The starting design is a nanobody that rests its CDR1 and CDR3 loops against helices of the TrpR-like protein YerC/YecD from Eubacteriales, while the target's C-terminal tail lies along its framework. All structures and outcomes here come from computed predictions rather than measurements.

Target: MSRIKVKRSEEMDALFQAILTLKDLDECYAFFSDLLTVQEVSAIAQRMQVARLLAEGNTYESIRRQVPVSSSTITRINTELRYGSGGYQMVLERIYPNQTPSQPSE

Starting nanobody: QWQLVESGGGLVQAGGSLRLSCTASGFNFDLARLGWYRQTAGNEREWVAFIDSGGSTKYADSVKGRFTISRDNAKNTVYLQMNSLKPEDTAVYYCAASALYQRNKYHWGQGTPVTVSS

This is the structural model for those sequences.
């Protein structure tokens, strides 16, 4: 499968199990506001935005006009979309579900 | 904005080879899913070959072992090397691209004709 860089541990499992209990946006805002700084939440949100724009086919130039990120951040996210765990693609497909299956022959 | 331009088609004798190129612009080529299709008069467009963003390839049974798809991300170009050509390979060949996320929206080139004479 793809690379998963985060090592399994009781501590990591506890964090992800806590995240899995969140039922709606209000709960997400509450939990992540306590857990992270505003700057940390903003940076994570920007990564999701860049991942979506890249996956939609936008050029780096177009993304830099829309999101205040460095070219190195865009490059890093592009690498994860190409060679990572598939995590970005999995979540993006769930959030924006109106895509038909692959079809050239699959 | 998405632009795909095929080249390299022409007339070739059976058993010969041709290399098709498709140069792309206006989109993030690195993450694009790319393919080649072909069409004969009176028929639907037929899938030929596919290459994903990671370089994994697939081929239609009718061309397996004879055709090779490849990509050069530095040149924004996808290739189709066609060897051991047969008259049945005569068609207009089309380059196709889709984004990684928007897989149901395909962009097509104008096509490049290939004629294989016996």
């Amino acid at each position: 499968m793809s690379r998963i860089k985060v090592k399994r541990s009781e501590e990591m499992d506890a964090l992800f199990q806590a995240i899995l209990t969140l039922k709606d946006l209000d709960e997400c805002y509450a939990f992540f506001s306590d857990l992270l700084t505003v700057q940390e939440v903003s940076a994570i949100a920007q990564r999701m935005q860049v991942a979506r724009l890249l996956a939609e086919g936008n050029t780096y130039e177009s993304i830099r006009r829309q999101v205040p990120v460095s070219s190195s951040t865009i490059t890093r996210i592009n690498t994860e979309l190409r060679y990572g765990s598939g995590g970005y693609q999995m979540v993006l497909e769930r959030i924006y579900p109106n895509q038909t299956p692959s079809q050239p022959s699959e | 904005q998405w632009q795909l331009v095929e080249s390299g088609g022409g007339l070739v004798q059976a058993g010969g080879s041709l290399r098709l190129s498709c140069t792309a612009s206006g989109f993030n080529f690195d993450l694009a899913r790319l393919g080649w299709y072909r069409q004969t008069a009176g028929n639907e467009r037929e899938w030929v070959a596919f290459i994903d963003s990671g370089g994994s390839t697939k081929y239609a049974d009718s061309v397996k072992g004879r055709f090779t798809i490849s990509r050069d991300n530095a040149k924004n170009t996808v290739y189709l090397q066609m060897n051991s050509l047969k008259p049945e390979d005569t068609a207009v060949y089309y380059c196709a691209a889709s984004a990684l996320y928007q897989r149901n929206k395909y962009h097509w080139g104008q096509g490049t004709p290939v004629t294989v004479s016996s």

Residues are numbered sequentially along each chain. Binder N28 hydrogen-bonds to target G57 and N78, and binder L31 nestles among target L54, N78, L81 and R82. In CDR3, L100 and Y101 form main-chain hydrogen bonds with target A55, and R103 pairs with target E93. All mutations are in the binder, and the starting design is the first running best.

The first variant is G26→A + Y106→N. G26 grazes target T59, and Y106 lies against target Q103. Carrying these mutations, the binder is predicted to form a far weaker interaction than the running best, with no reliable placement. Lost glycine flexibility or lost packing at 106 could be responsible.

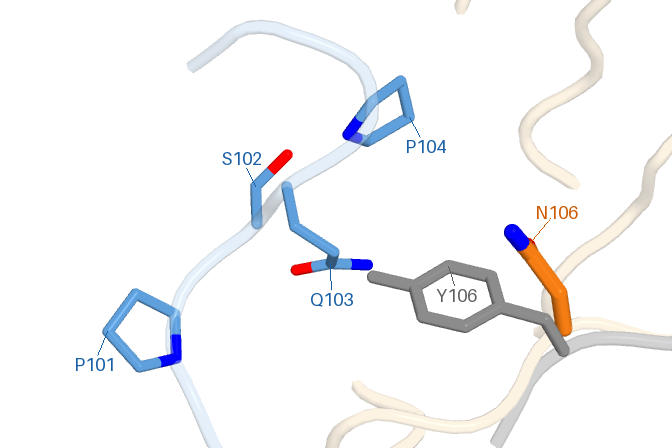
Y106→N laid onto the earlier pose near target S102 and Q103, with the old side chain gray, the new one orange and the target blue. In every panel, a dashed line is a polar contact in that particular model; the discussion ignores those that don't recur across predictions.

In N28→M + Q102→N, N28 starts out bonded to target N78, while Q102 has no regular partner. The binder with this pair is expected to underperform the running best by a wide margin, and its position becomes uncertain. Methionine cannot replace the amide's hydrogen bond, a plausible cause.

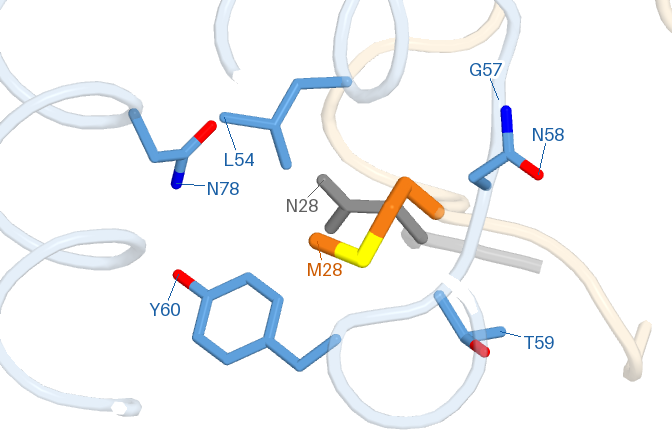
N28→M beside target G57, T59 and N78.

Consider F50→L + S53→D + L100→P. In CDR2, F50 and S53 only brush target E106 and R82, respectively, whereas L100 bonds to target A55 and contacts L81 and Q89. The combination badly hurts predicted binding, leaving no dependable pose. The three are not tested separately, but proline is a natural suspect, since it lacks an amide hydrogen and constrains the backbone.

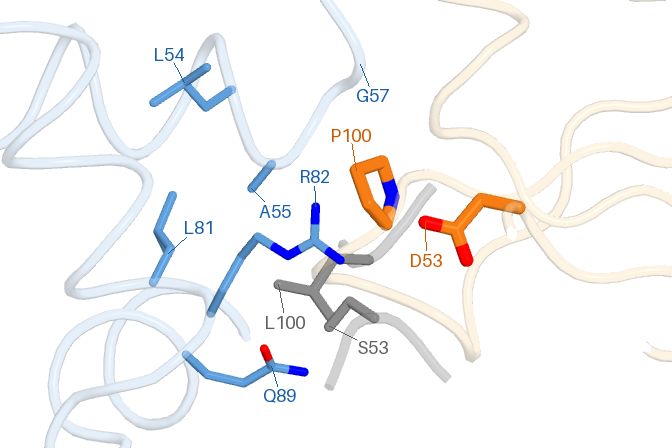
L100→P and S53→D with target A55, L81, R82 and Q89.

Y101→I + Q102→N replaces the idle glutamine and a tyrosine that touches target A55, E56, L92 and Y96 and bonds to the Y96 backbone. Modelled binding is improved, and this variant becomes the running best. I101 keeps the same neighbors without the bond to target Y96, and N102 gains a backbone hydrogen bond with target N98. A smaller aliphatic side chain may fit better at 101, but either mutation could supply the gain.

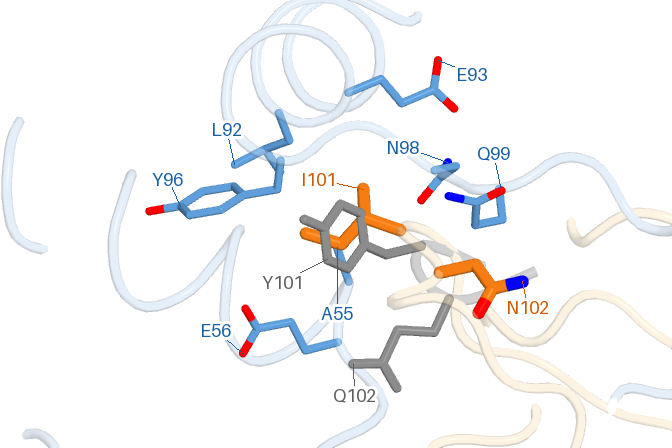
Y101→I and Q102→N with target A55, L92, Y96 and N98.

G54→R + I101→L adds a side chain at a CDR2 position with no lasting contact and reshapes the one lying on target A55, E56, L92 and Y96. As a result, predicted affinity is gained, and both mutations are carried forward. R54 bonds to the backbone of target R82 and G84 and rests on Y83, while L101 trades target Y96 for E93. Target R82 gains a bond with binder S53 but loses its salt bridge to binder D30. The reach of the new arginine probably helps, though its share is not isolated.

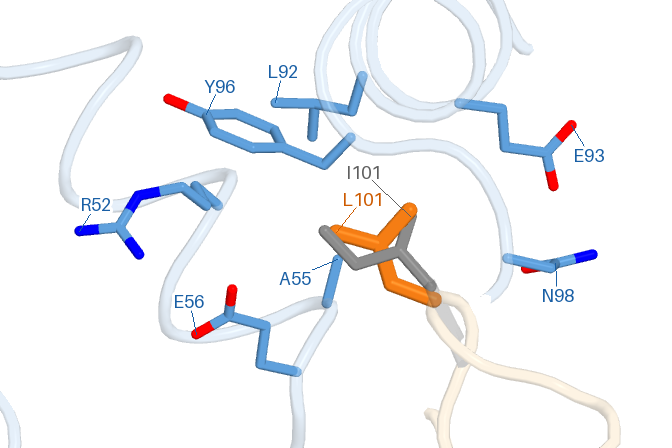
I101→L among target A55, E56, L92 and E93.

A99→G + L101→I + N102→R alters residues touching target E56, the patch around L92, and N98, respectively. This variant shows reduced binding in the prediction. The binder shifts, and although R102 pairs with target E93, G99 makes little contact and I101 loses the main-chain bond to target A55. Glycine may loosen the loop.

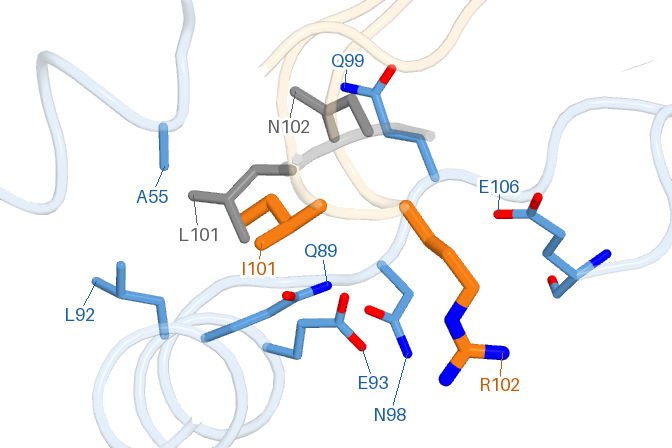
L101→I and N102→R with target L92, E93 and E106.

L31→Y + L101→D replaces two leucines, the first against target L54 and L81, the second against target E56, L92 and E93. With both changes, the modelled interaction is far weaker than that of the running best, and no clear pose emerges. Tyrosine may crowd its site, while aspartate would bring negative charge near two target glutamates.

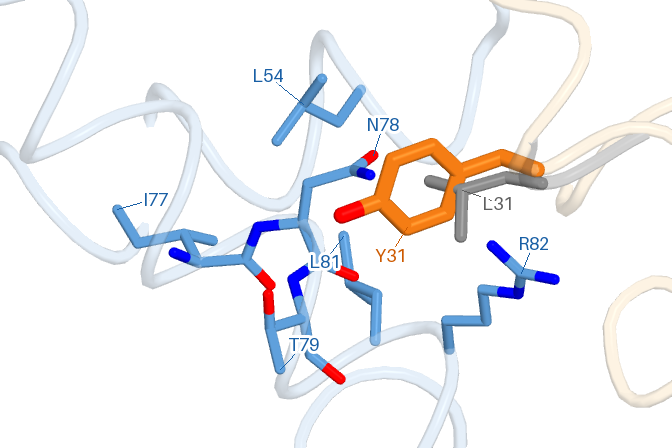
L31→Y laid onto the earlier pose near target L54, N78 and L81.

A99→V + L101→F enlarges two side chains that both rest on target E56. This binder is predicted to fall far short of the running best and cannot be placed reliably. Added bulk may prevent the close approach that CDR3 needs to pair with target A55.

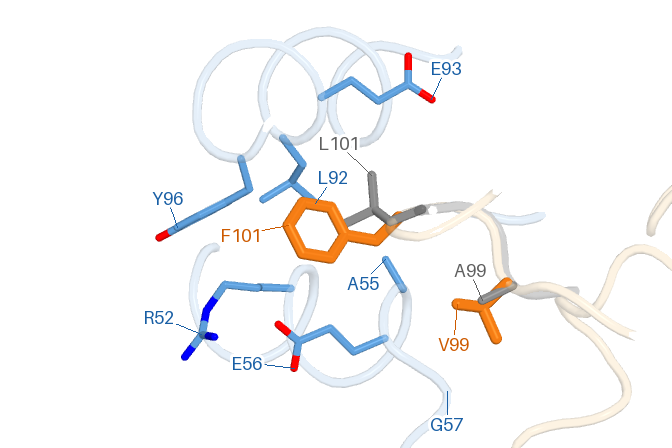
L101→F and A99→V with target A55, E56 and L92.

Now take F27→D + N28→I + L31→V. F27 skims target G57 and T59, N28 bonds to target G57 and N78, and L31 meets target L54 and L81. The trio severely hurts computed binding and yields no trustworthy pose. Losing the amide, shortening the leucine or charging position 27 could each undermine CDR1.

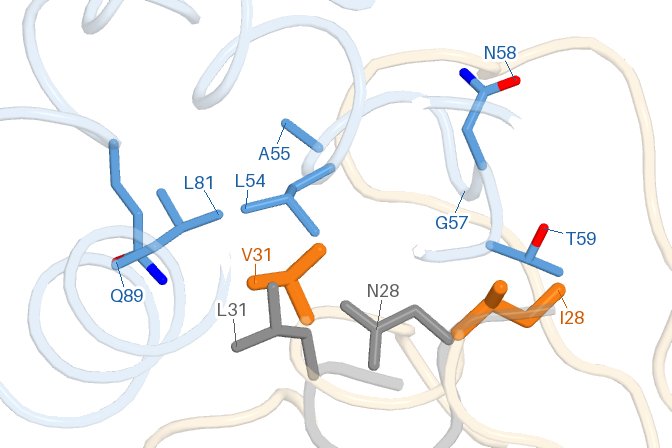
L31→V and N28→I with target L54, G57 and L81.

S53→D + R54→E puts acids at positions that bond to target R82 and, for R54, to target G84 too. Predicted binding is impaired. D53 only grazes target L81 and E54 finds no partner, although binder D30 regains target R82. The likely reason is that carboxylates cannot donate hydrogen bonds to backbone carbonyls.

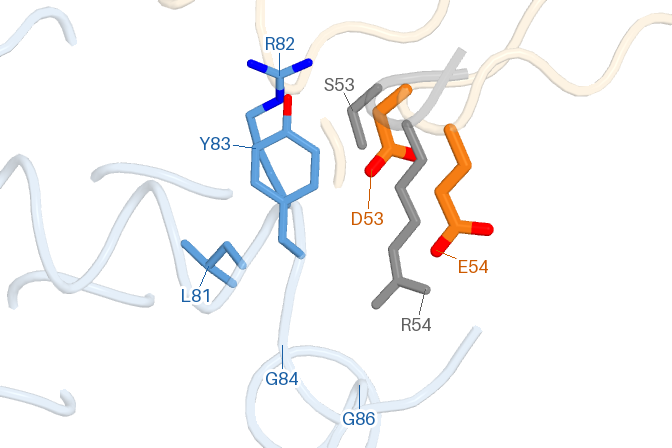
R54→E and S53→D with target L81, R82 and G84.

R54→K + L101→K changes the arginine along target R82 to G84 and the leucine on target L92. As a result, much predicted affinity is lost. In a shifted pose, K54 scarcely reaches target R82, and K101 leaves target L92 to bond with Y96 and N98. Lysine apparently reproduces neither arginine's branched hydrogen bonding nor leucine's nonpolar fit.

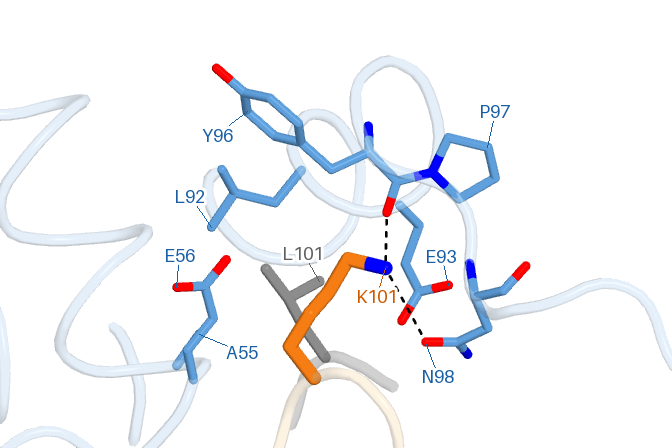
L101→K among target L92, Y96 and N98.

L101→I + N102→R revisits the residues on target L92 and N98, this time retaining binder A99. The variant shows essentially unchanged modelled binding and is not kept. I101 holds the bond to target A55, and R102 forms a salt bridge with target E56. The earlier triple mutant in CDR3 differs only by A99→G, which implicates glycine in that decline.

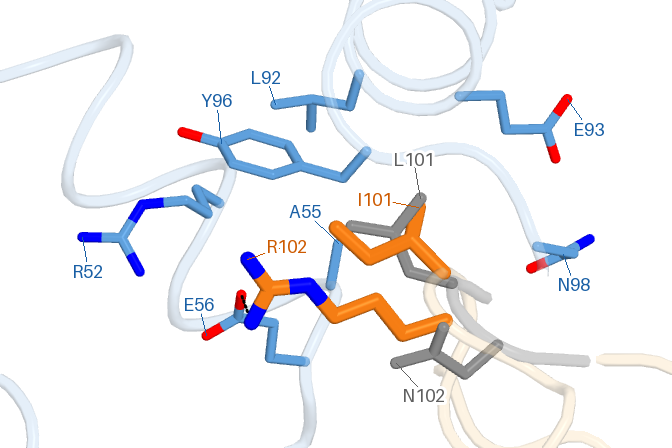
L101→I and N102→R with target A55, E56, Y96 and N98.

In D30→V + N102→R, the CDR1 aspartate lightly touches target N78 and R82, and the asparagine bonds to target N98. Carrying both mutations, the binder forms a weaker predicted interaction than the running best. V30 leans on target R82, while R102 makes only glancing contacts. Removing an acid near that target arginine may be part of the cost.

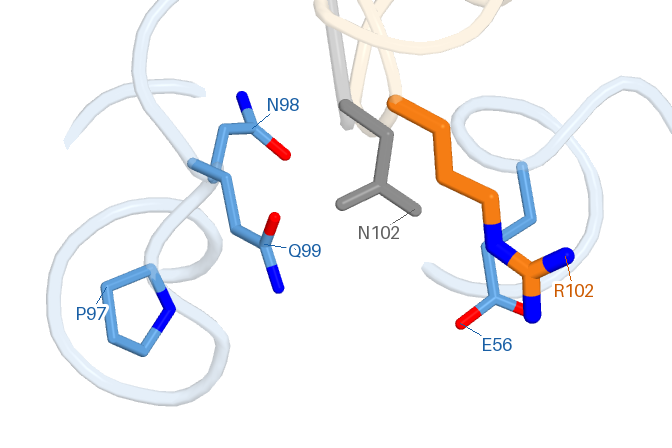
N102→R near target E56 and N98.

L101→I + R103→Q changes the leucine on target L92 and an arginine that pairs with target E93 and bonds to N98. This binder roughly matches the running best in the prediction and is set aside. Q103 makes backbone bonds along target N98 to T100, and I101 adds contacts with target R52 and Y96, perhaps offsetting the missing salt bridge.

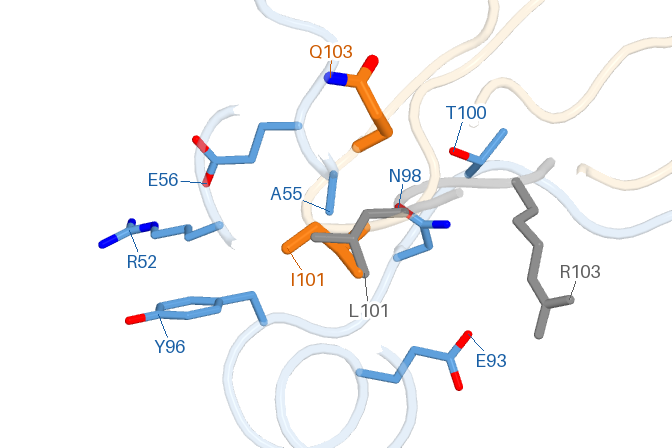
L101→I and R103→Q with target E93, Y96, N98 and T100.

Turn to S53→H + R103→K + Y106→L. S53 bonds to target R82, R103 pairs with target E93, and Y106 now lacks a consistent partner. The set helps predicted binding and becomes the running best. H53 bonds to the backbone of target L81, K103 keeps the salt bridge while pairing its main chain with target S102, and L106 lies on target S102 and Q103. Binder D30 also engages target N78 and R82. A better hold on the tail may contribute, though no single mutation can be credited.

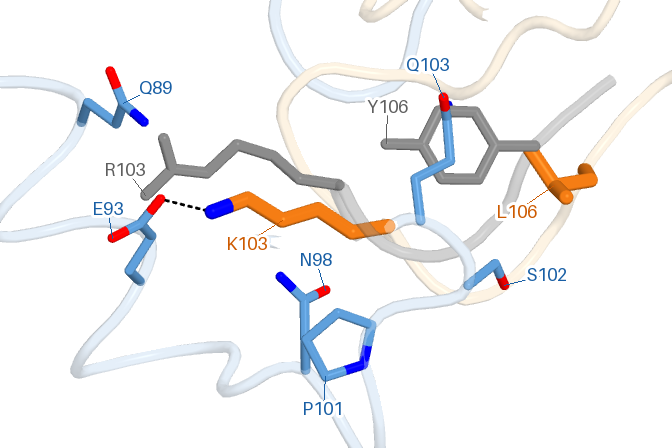
R103→K and Y106→L with target E93, S102 and Q103.

G26→Q + N28→E replaces the glycine near target T59 and the asparagine bonded to target G57 and N78. Computed binding is greatly impaired. The binder moves, Q26 has no stable contact, and E28 pairs with target R82. That salt bridge apparently cannot substitute for the original anchor.

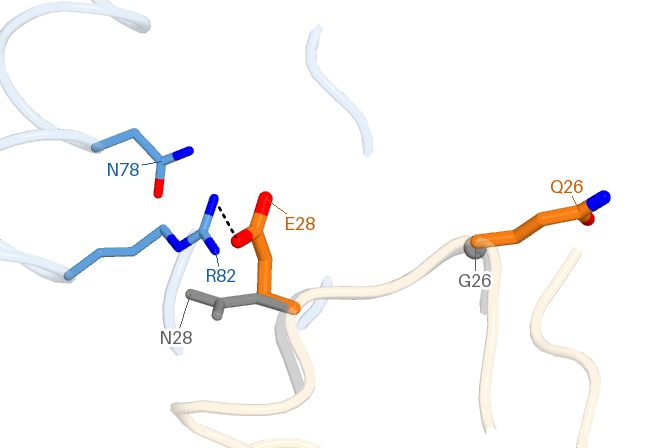
N28→E and G26→Q with target N78 and R82, the old binder laid onto the new pose.

L100→K + K103→L exchanges a leucine on target A55 and Q89 and a lysine bonded to target E93 and S102. In consequence, predicted affinity drops sharply. K100 keeps the leucine's contacts and adds a bond to target Q89, but L103 moves to target E56 and Y96. The lost salt bridge and tail pairing may together explain the drop.

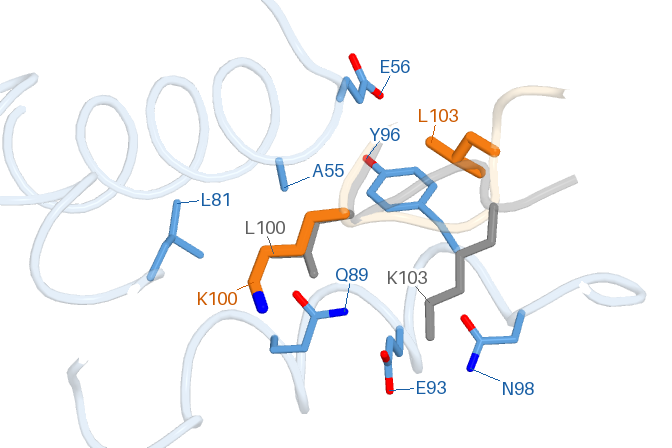
L100→K and K103→L with target E56, Q89, E93 and Y96.

L31→R + K58→T alters the leucine against target L54, L81 and R82 and a CDR2 lysine lying on target S105 and E106. The variant shows greatly reduced modelled binding, with no settled pose. A long cation at 31 probably suits neither the target's leucines nor its neighboring arginine, and threonine may be too short to reach the tail.

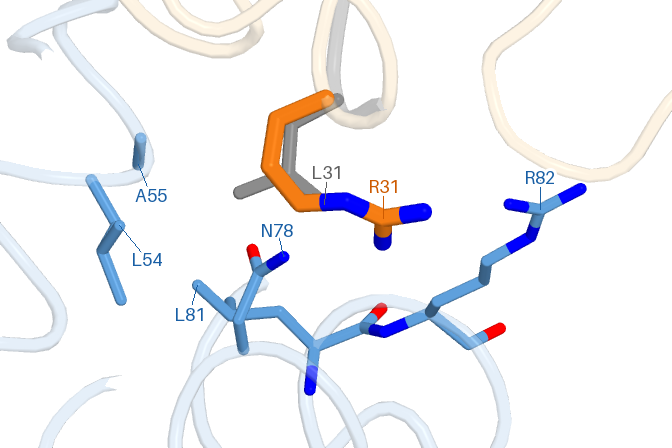
L31→R among target L54, L81 and R82.

In R54→T + S98→H, the arginine bonds to the backbone of target G84, close to the like charge of target R3, and the CDR3 serine bonds to target Q103. With these mutations, the predicted interaction is weaker than that of the running best. Neither new residue holds a contact, and binder H53 loses its bond to target L81. The missing bonds seem to outweigh any relief from repulsion.

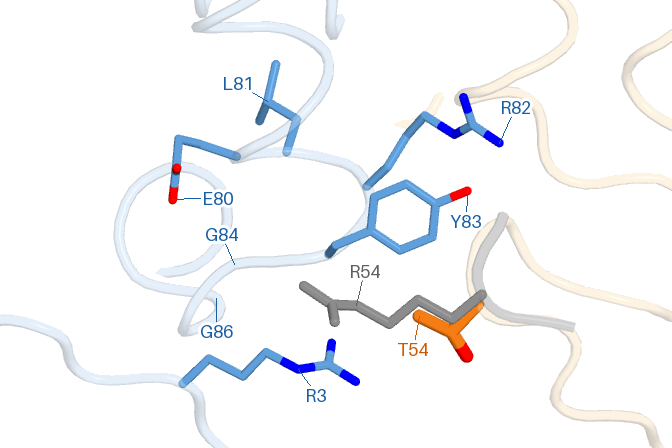
R54→T near target R3, R82 and G84.

The overall best, predicted to bind far better than the start, carries S53→H + G54→R + Y101→L + Q102→N + R103→K + Y106→L. Its interface is modelled with moderate confidence.

Final nanobody: QWQLVESGGGLVQAGGSLRLSCTASGFNFDLARLGWYRQTAGNEREWVAFIDHRGSTKYADSVKGRFTISRDNAKNTVYLQMNSLKPEDTAVYYCAASALLNKNKLHWGQGTPVTVSS

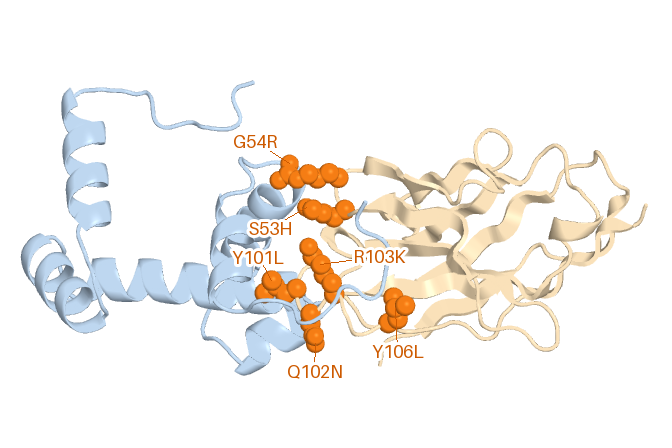
The final complex, with the target pale blue, the binder pale orange and side chains that differ from the start as orange spheres.

The predictions favor a binder that keeps N28 bonded to target G57 and N78, D30 beside target R82, and L31 against target L54 and L81. In CDR3, they favor alanine at 99 and two leucines, at 100 and 101, whose backbones pair with target A55, followed by N102, a lysine at 103 for target E93 and S102, and a leucine at 106 against the tail. In CDR2, they favor the donors H53 and R54 facing the target backbone from L81 to G84. Although the mutations appear in combination, the predictions argue against replacing binder N28 or L31, and against acids at 53 and 54, glycine or added bulk at 99, proline at 100, and charged or aromatic side chains at 101.